Designing a minibinder for Pseudomonas CdiI

Target, CdiI from Pseudomonas: MKIRRSIEKRMKDLEGSGRGCFYEREEEGQILFSTHLEEGRLDIYINGFAFGVEGRMRKLLFSEVVRIVSHLSIEMFSSAGDQGDLDFYVPLDVECESLNVTLSVPFLAYSNIMNILLGLREDWIKRDYSDG

Starting binder: DEPDEEVVDEVARLFEKAFNSVFEEAEDSDDEEESLEDNQKFLVLINDALNDPGQSVLEKYSKSGNPELLKLVERLVLEAFISGYEAFQELVQ

Computed backbone of the complex, before any changes:
């Protein structure tokens, strides 16, 4: 299955700015894109994602995800404004039926990562429904 | 003539263009409901639209070998994000 071009562009853009690695792997179980979180890393697959530190990664499938929730706000700039830089992290919540997960994503990668996860989830779920 | 003035104008122009683009897309959709989730969707759109020009100028000036100019660009990009969020807050009030 081919990745939607808009999603691929976001991965390439992040890679070009030094904010991740695009592996162009569309098979299940293969890392498609990898990036850093505040602690550990985020590995994105065609059907889900894994996050955490080496040796303690947790994987979630997009089929388990109810919604992905942004926490962008103007208040987050209060501490960044004091320091005058953009090197801070913003929580991205992934709500599942039985648990919620928070990914601490670099601000400058935030909208790209959120849209990558949303887009891959949408495409993966749409595939399942079209088969049924 | 001054390099700082040219950089300020460049960043302002790029961000104004990006912000106006988001504004035009919002007019095409019926945003009749005002909710926290709708506000977050709009903030994500603003952030997404401003991030491309922000990354572009940050990368350009990180290669310039001029750390004072890069620091100016970082401040300008930060202020552009803040201004975009403030303009949105005014719209929903």
């Amino acid at each position: 299955m081919k990745i939607r071009r808009s999603i691929e562009k976001r991965m390439k853009d992040l890679e070009g700015s030094g904010r991740g690695c695009f592996y162009e792997r569309e098979e299940e179980g293969q890392i498609l894109f990898s990036t850093h979180l505040e602690e550990g890393r985020l590995d994105i697959y065609i059907n889900g994602f894994a996050f955490g530190v080496e040796g303690r990664m947790r994987k979630l499938l997009f089929s388990e995800v109810v919604r992905i929730v942004s926490h962008l706000s103007i208040e987050m700039f209060s501490s960044a404004g004091d320091q005058g830089d953009l090197d801070f992290y913003v929580p991205l919540d992934v709500e599942c039926e039985s648990l919620n997960v928070t990914l601490s994503v670099p601000f400058l990668a935030y909208s790209n990562i959120m849209n990558i996860l949303l887009g891959l989830r949408e495409d993966w779920i749409k595939r399942d429904y079209s088969d049924g | 003539d001054e390099p700082d003035e040219e950089v300020v104008d460049e960043v302002a122009r790029l961000f104004e263009k990006a912000f106006n683009s988001v504004f035009e897309e919002a007019e095409d959709s019926d945003d009749e409901e005002e909710s926290l989730e709708d506000n977050q969707k709009f903030l994500v759109l603003i952030n997404d639209a401003l991030n491309d020009p922000g990354q572009s100028v940050l990368e350009k000036y990180s290669k310039s070998g001029n750390p004072e100019l890069l620091k100016l660009v970082e401040r300008l990009v930060l202020e552009a994000f803040i201004s975009g969020y403030e303009a949105f807050q005014e719209l929903v009030q």

All structures and binding outcomes described here are computed predictions, not measurements.

1. What happens when the binder takes L43A in helix 2 and Y85F in helix 3? Result: The variant is predicted to bind far more weakly, and it cannot be placed reliably on the target. Binder Leu43 originally rests against target Leu72, and binder Tyr85 against target Ser73, Ile74, Met76 and Phe77. Phenylalanine keeps the ring, so the shortening to alanine is the likelier cost.

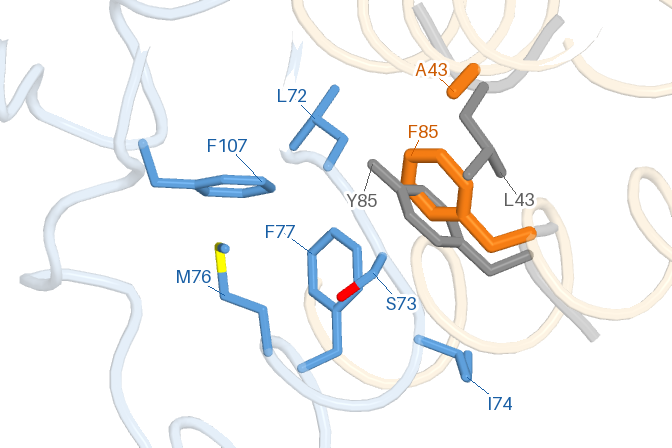
Y85F and L43A near target Leu72, Ile74 and Phe77, with old side chains gray, new ones orange and target residues blue. Each close-up shows one of several predicted models, with close polar atoms joined by dashes; the text counts only contacts that most of the models share.

2. How do the helix 3 neighbours Y85K and E86Y fare? Result: Predicted binding is much weaker than for the starting design, with no dependable bound arrangement. Lysine puts a charge where the binder's ring covered target Ile74, Met76 and Phe77, probably a poor match, while tyrosine replaces a glutamate that touched target Ile74.

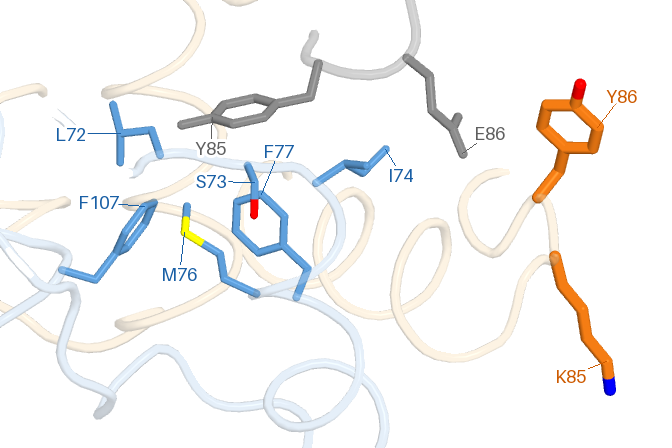
Y85K and E86Y, overlaid on the earlier design's pose, near target Ile74, Met76 and Phe77.

3. What if two binder leucines become their isomer, through L43I and L78I? Result: This variant is predicted to bind far more weakly, and its placement is uncertain. Binder Leu43 meets target Leu72, and binder Leu78 sits among target Phe77, Ala80, Gly84 and Leu86. Isoleucine is similarly hydrophobic but branches nearer the backbone, so shape may matter at either site.

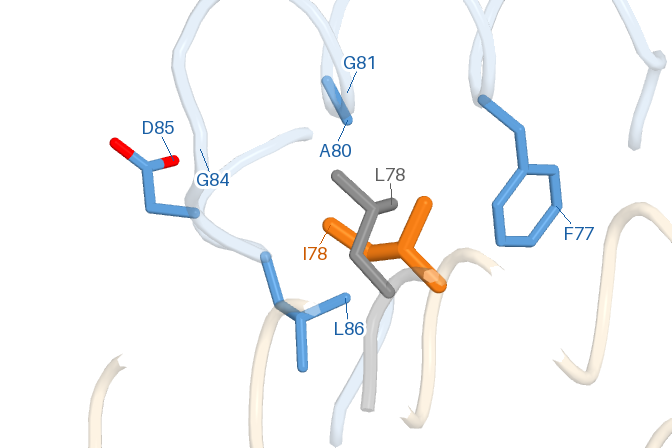
L78I beside target Phe77, Ala80, Gly84 and Leu86.

4. What do two glutamines, Y85Q and E86Q, do in helix 3? Result: Modelled binding weakens sharply, leaving no trustworthy complex. Both original side chains touch target Ile74. Glutamine presumably cannot replace the broad face that tyrosine lays over target Met76 and Phe77, though either substitution could contribute.

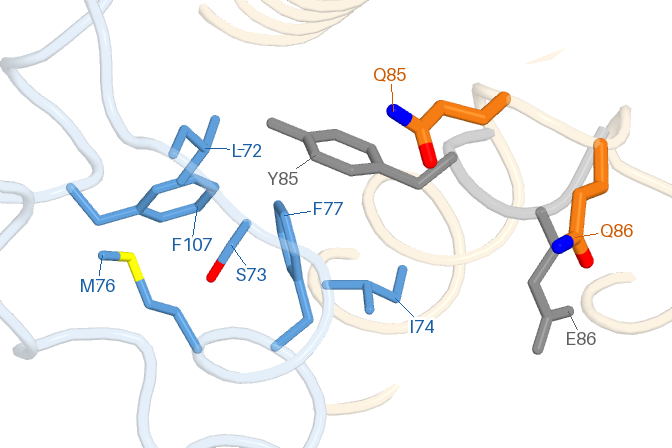
Y85Q and E86Q near target Ile74, Met76 and Phe77.

5. How does helix 2 respond to N47D and Q55M? Result: The binder is expected to bind much more weakly. Its Asp47 gains a hydrogen bond to target Ser111 but leaves Phe107, and its Met55 touches target Asp13 and Leu14 where glutamine bonded to the Leu108 backbone. Elsewhere, binder Glu74 gains contact with target Leu86, but hydrogen bonds from binder Gln40 and Asp48 disappear, as does binder Tyr85's contact with target Ser73. The losses apparently outweigh the gains.

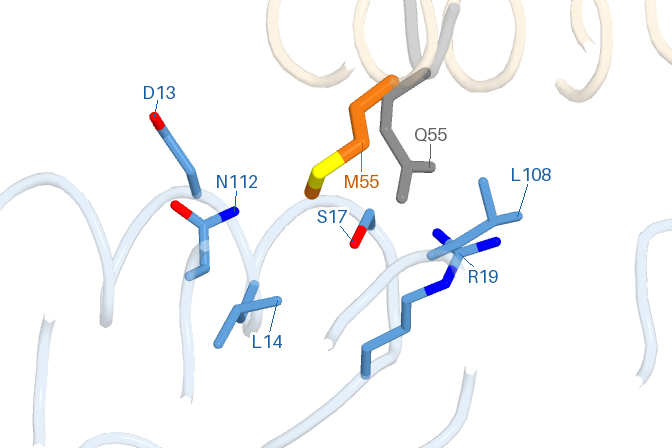
Q55M among target Asp13, Leu14, Arg19 and Leu108.

6. What follows from L58V in helix 2 with E86Q in helix 3? Result: Computed binding is far weaker. Binder Leu58 only grazes target Leu86 and Leu108, and the shorter valine makes no lasting contact. Binder Gln86 merely brushes target Ile74, against which the glutamate rested. These small changes do not readily explain so large a loss.

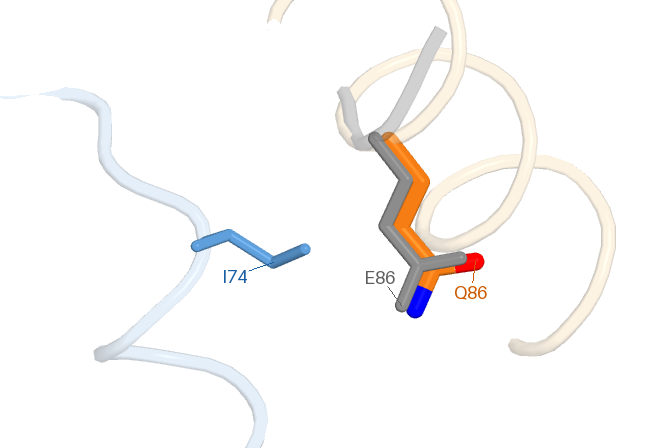
E86Q beside target Ile74.

7. What about L78H and F81L, a turn apart on helix 3? Result: The pair is predicted to bind far more weakly, with no clear docking position. Both original residues press on target Phe77, and binder Phe81 also reaches target Phe107. A more polar histidine and a smaller leucine plausibly cover this hydrophobic surface less well.

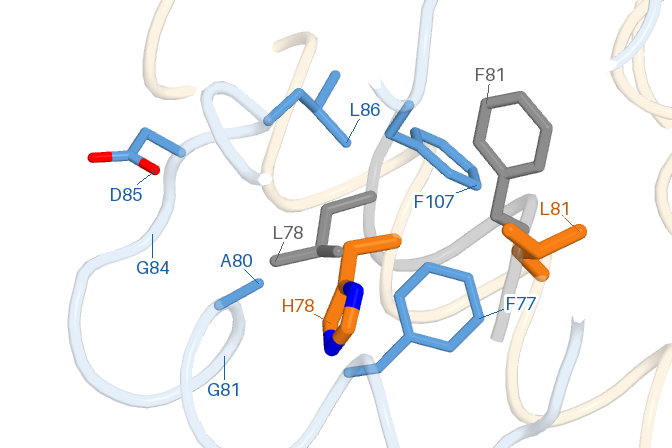
L78H and F81L, overlaid on the earlier design's pose, near target Phe77, Leu86 and Phe107.

8. Suppose helix 3 gains a carbon through V77I and loses one through I82V: what then? Result: Predicted binding drops steeply, and the complex becomes uncertain. Binder Val77 originally touches target Leu86, and binder Ile82 touches target Phe77. Crowding at the first site or lost reach at the second is possible, but the contacts cannot settle it.

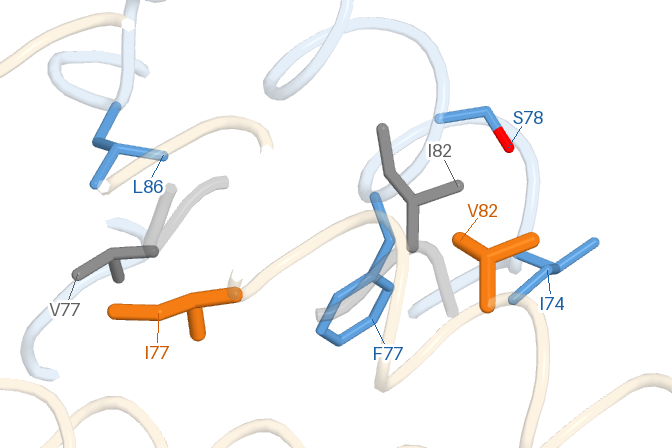
I82V and V77I near target Ile74, Phe77 and Leu86.

9. What is the effect of D48W with L58V, both in helix 2? Result: Much weaker binding is predicted, without a reliable bound structure. Tryptophan cannot reproduce binder Asp48's salt bridge to target Arg10, and it may also forfeit the hydrogen bond to target Ser111. L58V appears in variant 6 too, so it may share the blame.

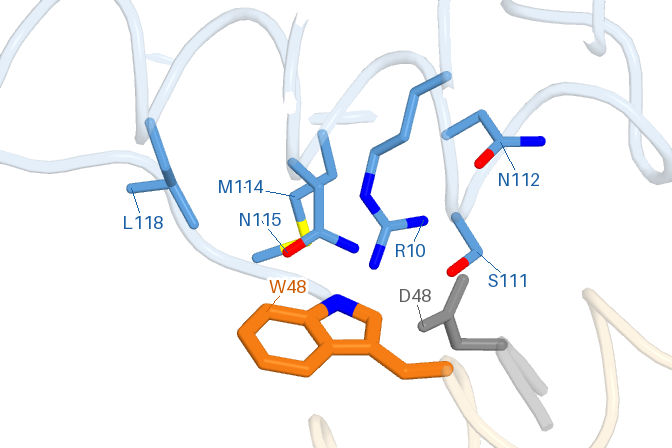
D48W near target Arg10, Ser111 and Met114.

10. Where do E37Q and V44L, also in helix 2, lead? Result: The variant is predicted to bind far more weakly and finds no convincing placement. Binder Glu37 has no persistent target contact, while binder Val44 leans on target Met114. Those contacts do not explain the loss or show which substitution causes it.

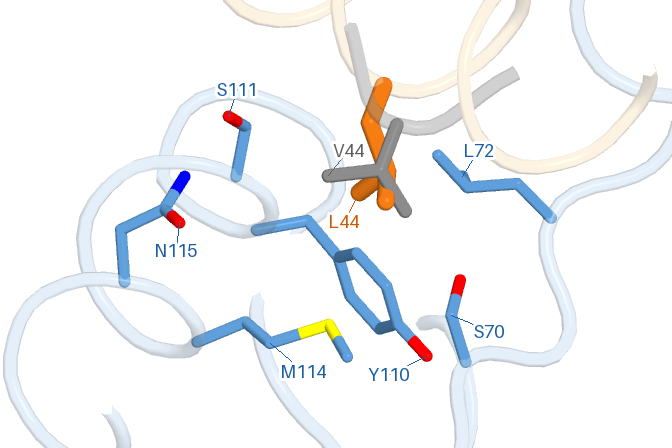
V44L near target Leu72, Ser111 and Met114.

11. What do two arginines, E74R and I82R, do in helix 3? Result: This variant is predicted to bind more tightly and becomes the best design so far, carrying both forward. Binder Glu74 only skimmed the target's loop at Gly84 and Leu86, whereas Arg74 forms salt bridges with target Asp85 and Asp87 and lies against Leu86. Binder Arg82 keeps target Phe77 and adds Ile74, and binder Leu58 settles onto target Leu86. Matching the acidic loop's charge probably helps, although neither arginine is tested alone.

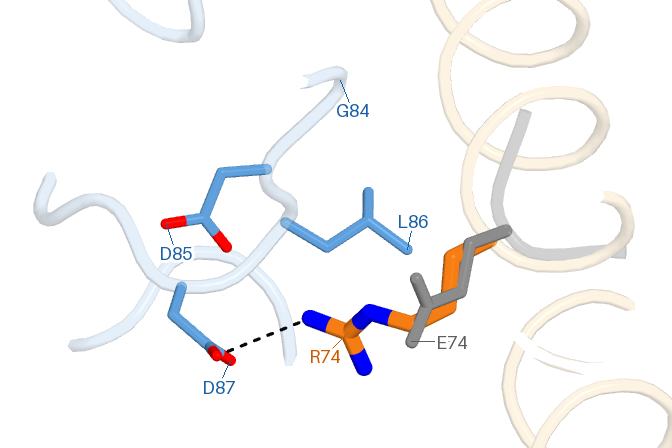
E74R beside target Gly84, Asp85, Leu86 and Asp87.

12. On this new background, how do L78A and R82F perform? Result: Expected binding is far weaker than for the best design so far. Binder Ala78 retains target Gly84 and Leu86 but loses Phe77 and Ala80, and binder Leu58 slips off target Leu86. Binder Phe82 touches the same residues as the arginine did, so the gap left by alanine seems the likelier cause.

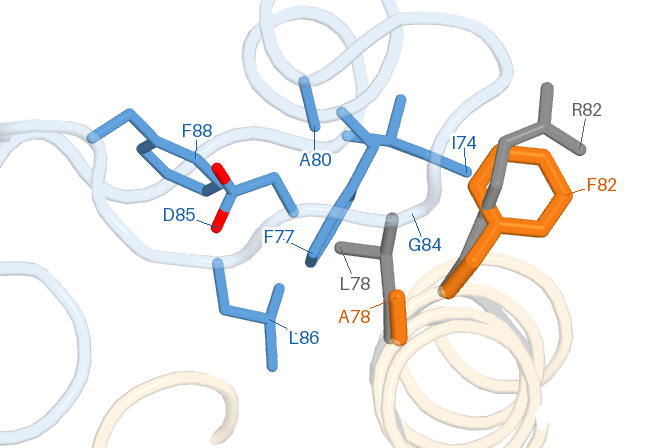
L78A and R82F near target Ile74, Phe77, Ala80 and Leu86.

13. What comes of enlarging a side chain on each of helices 2 and 3, with V44L and L78F? Result: Tighter binding is predicted, and both substitutions join the best design so far. Binder Leu44 adds target Ser111 to the Leu72 and Met114 that valine touches in this background. Binder Phe78 keeps leucine's partners and extends to target Asp85 and Phe88, suggesting that the ring fills this hollow more fully. Credit cannot be divided, and V44L's different fate in variant 10 warns against judging a substitution from one pairing.

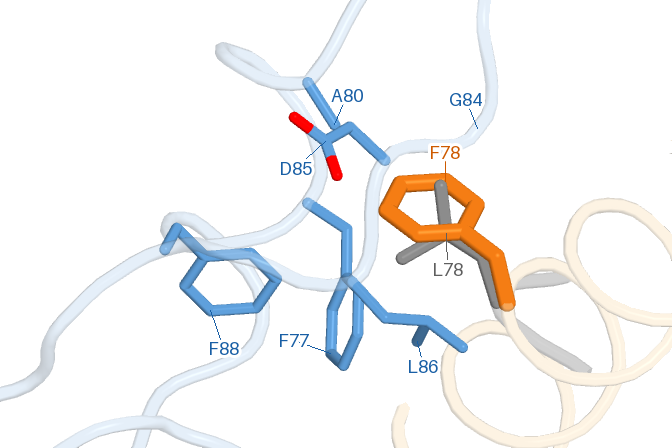
L78F among target Phe77, Ala80, Asp85, Leu86 and Phe88.

14. How does the updated binder take N47H and Y85F? Result: Predicted binding is about the same, so neither is kept. Binder His47 retains target Leu72 and Phe107, adds Tyr110 and Ser111, and hydrogen bonds to Ser111 and the Phe107 backbone. Binder Leu44 also reaches target Tyr110. Binder Phe85 preserves all of tyrosine's contacts, suggesting that the ring matters more than the hydroxyl.

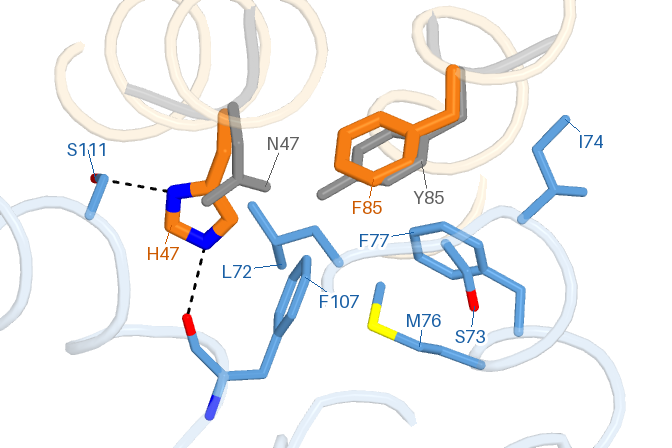
Y85F and N47H near target Leu72, Phe77, Phe107 and Ser111.

15. And if N47H comes with Q89E in helix 3? Result: The variant is predicted to bind about as tightly, and it is not adopted. Binder His47 again bonds to the backbone of target Phe107, while binder Glu89 touches target Ile74 just as glutamine does. An extra hydrogen bond need not bring a net gain, perhaps because it replaces bonds to water.

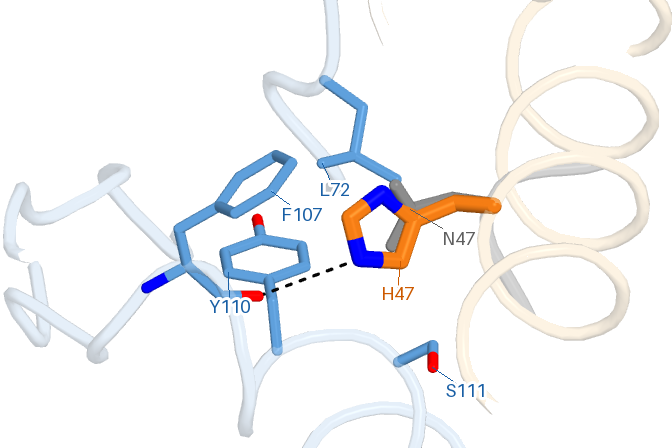
N47H beside target Leu72, Phe107, Tyr110 and Ser111.

16. What happens when Q89E accompanies A26V in helix 1? Result: Computed binding is essentially unchanged, and the best design so far stands. Neither alanine nor valine at binder position 26 engages the target steadily. Binder Glu89 again keeps target Ile74, a contact that probably uses the carbon stem shared by glutamate and glutamine.

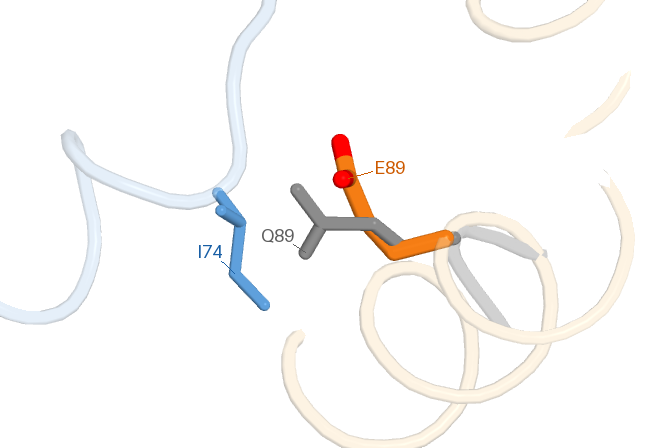
Q89E next to target Ile74.

17. How does Q55E in helix 2 combine with Y85F? Result: Modelled binding stays level, and neither substitution is carried forward. Binder position 55 exchanges a hydrogen bond to the target's Leu108 backbone for a salt bridge with target Arg19, apparently an even trade. Binder Phe85 again covers the same patch as tyrosine.

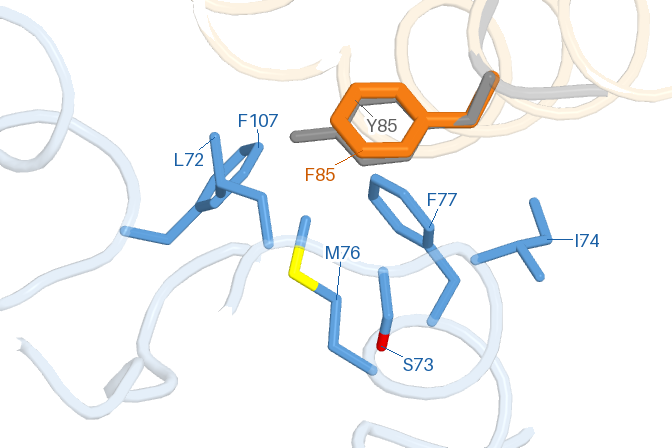
Y85F near target Leu72, Ile74, Met76 and Phe77.

18. What do R74I and Y85L do in helix 3? Result: The variant is predicted to bind far more weakly, lacks a credible bound position and is set aside. Isoleucine cannot form binder Arg74's salt bridges with target Asp85 and Asp87, and leucine lacks the ring that spans target Leu72, Ser73, Ile74, Met76 and Phe77. Either loss could be responsible.

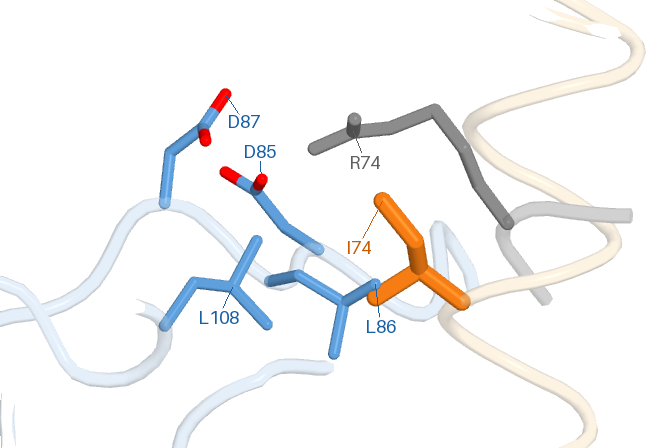
R74I, overlaid on the earlier design's pose, near target Asp85, Leu86 and Asp87.

The best design overall is variant 13, which carries V44L, E74R, L78F and I82R and is predicted to bind far more tightly than the start, with a confidently modelled interface.

Final binder: DEPDEEVVDEVARLFEKAFNSVFEEAEDSDDEEESLEDNQKFLLLINDALNDPGQSVLEKYSKSGNPELLKLVRRLVFEAFRSGYEAFQELVQ

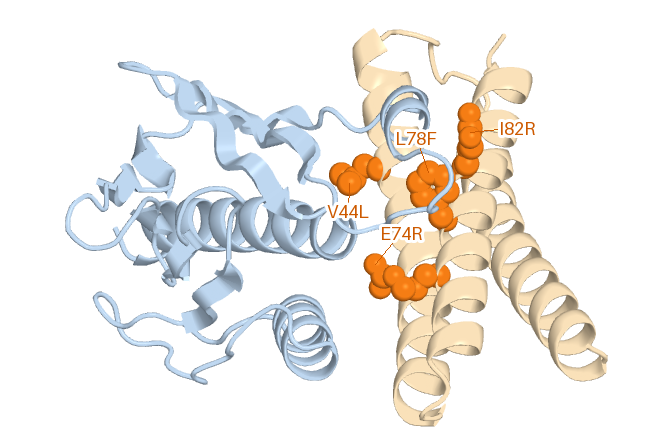
The whole final complex, with the target pale blue, the binder pale orange and side chains that differ from the start as orange spheres.

What, then, does CdiI want from a binder? The predictions favor broad hydrophobic cover around target Phe77, supplied from helix 3 by binder Phe78, Phe81 and an aromatic ring at 85, either tyrosine or phenylalanine. Binder Arg82 also lies against that target ring. Alongside, they favor a positive charge at binder position 74, facing target Asp85 and Asp87, with binder Val77 and Leu58 against target Leu86.

On helix 2, the favored design sets binder Leu43 and Leu44 against target Leu72 and pairs binder Asp48 with target Arg10. The amides of binder Gln40, Asn51 and Gln55 bond to the target's backbone. Histidine at binder position 47 and glutamate at 55 or 89 appear tolerated, without predicted gain.

Because substitutions come in pairs, the warnings are inferences. The predictions disfavor shrinking binder Leu43 or Leu58, placing a small, polar or beta-branched residue at 78, removing the ring at 81 or 85, and giving up the salt bridges at 48 or 74.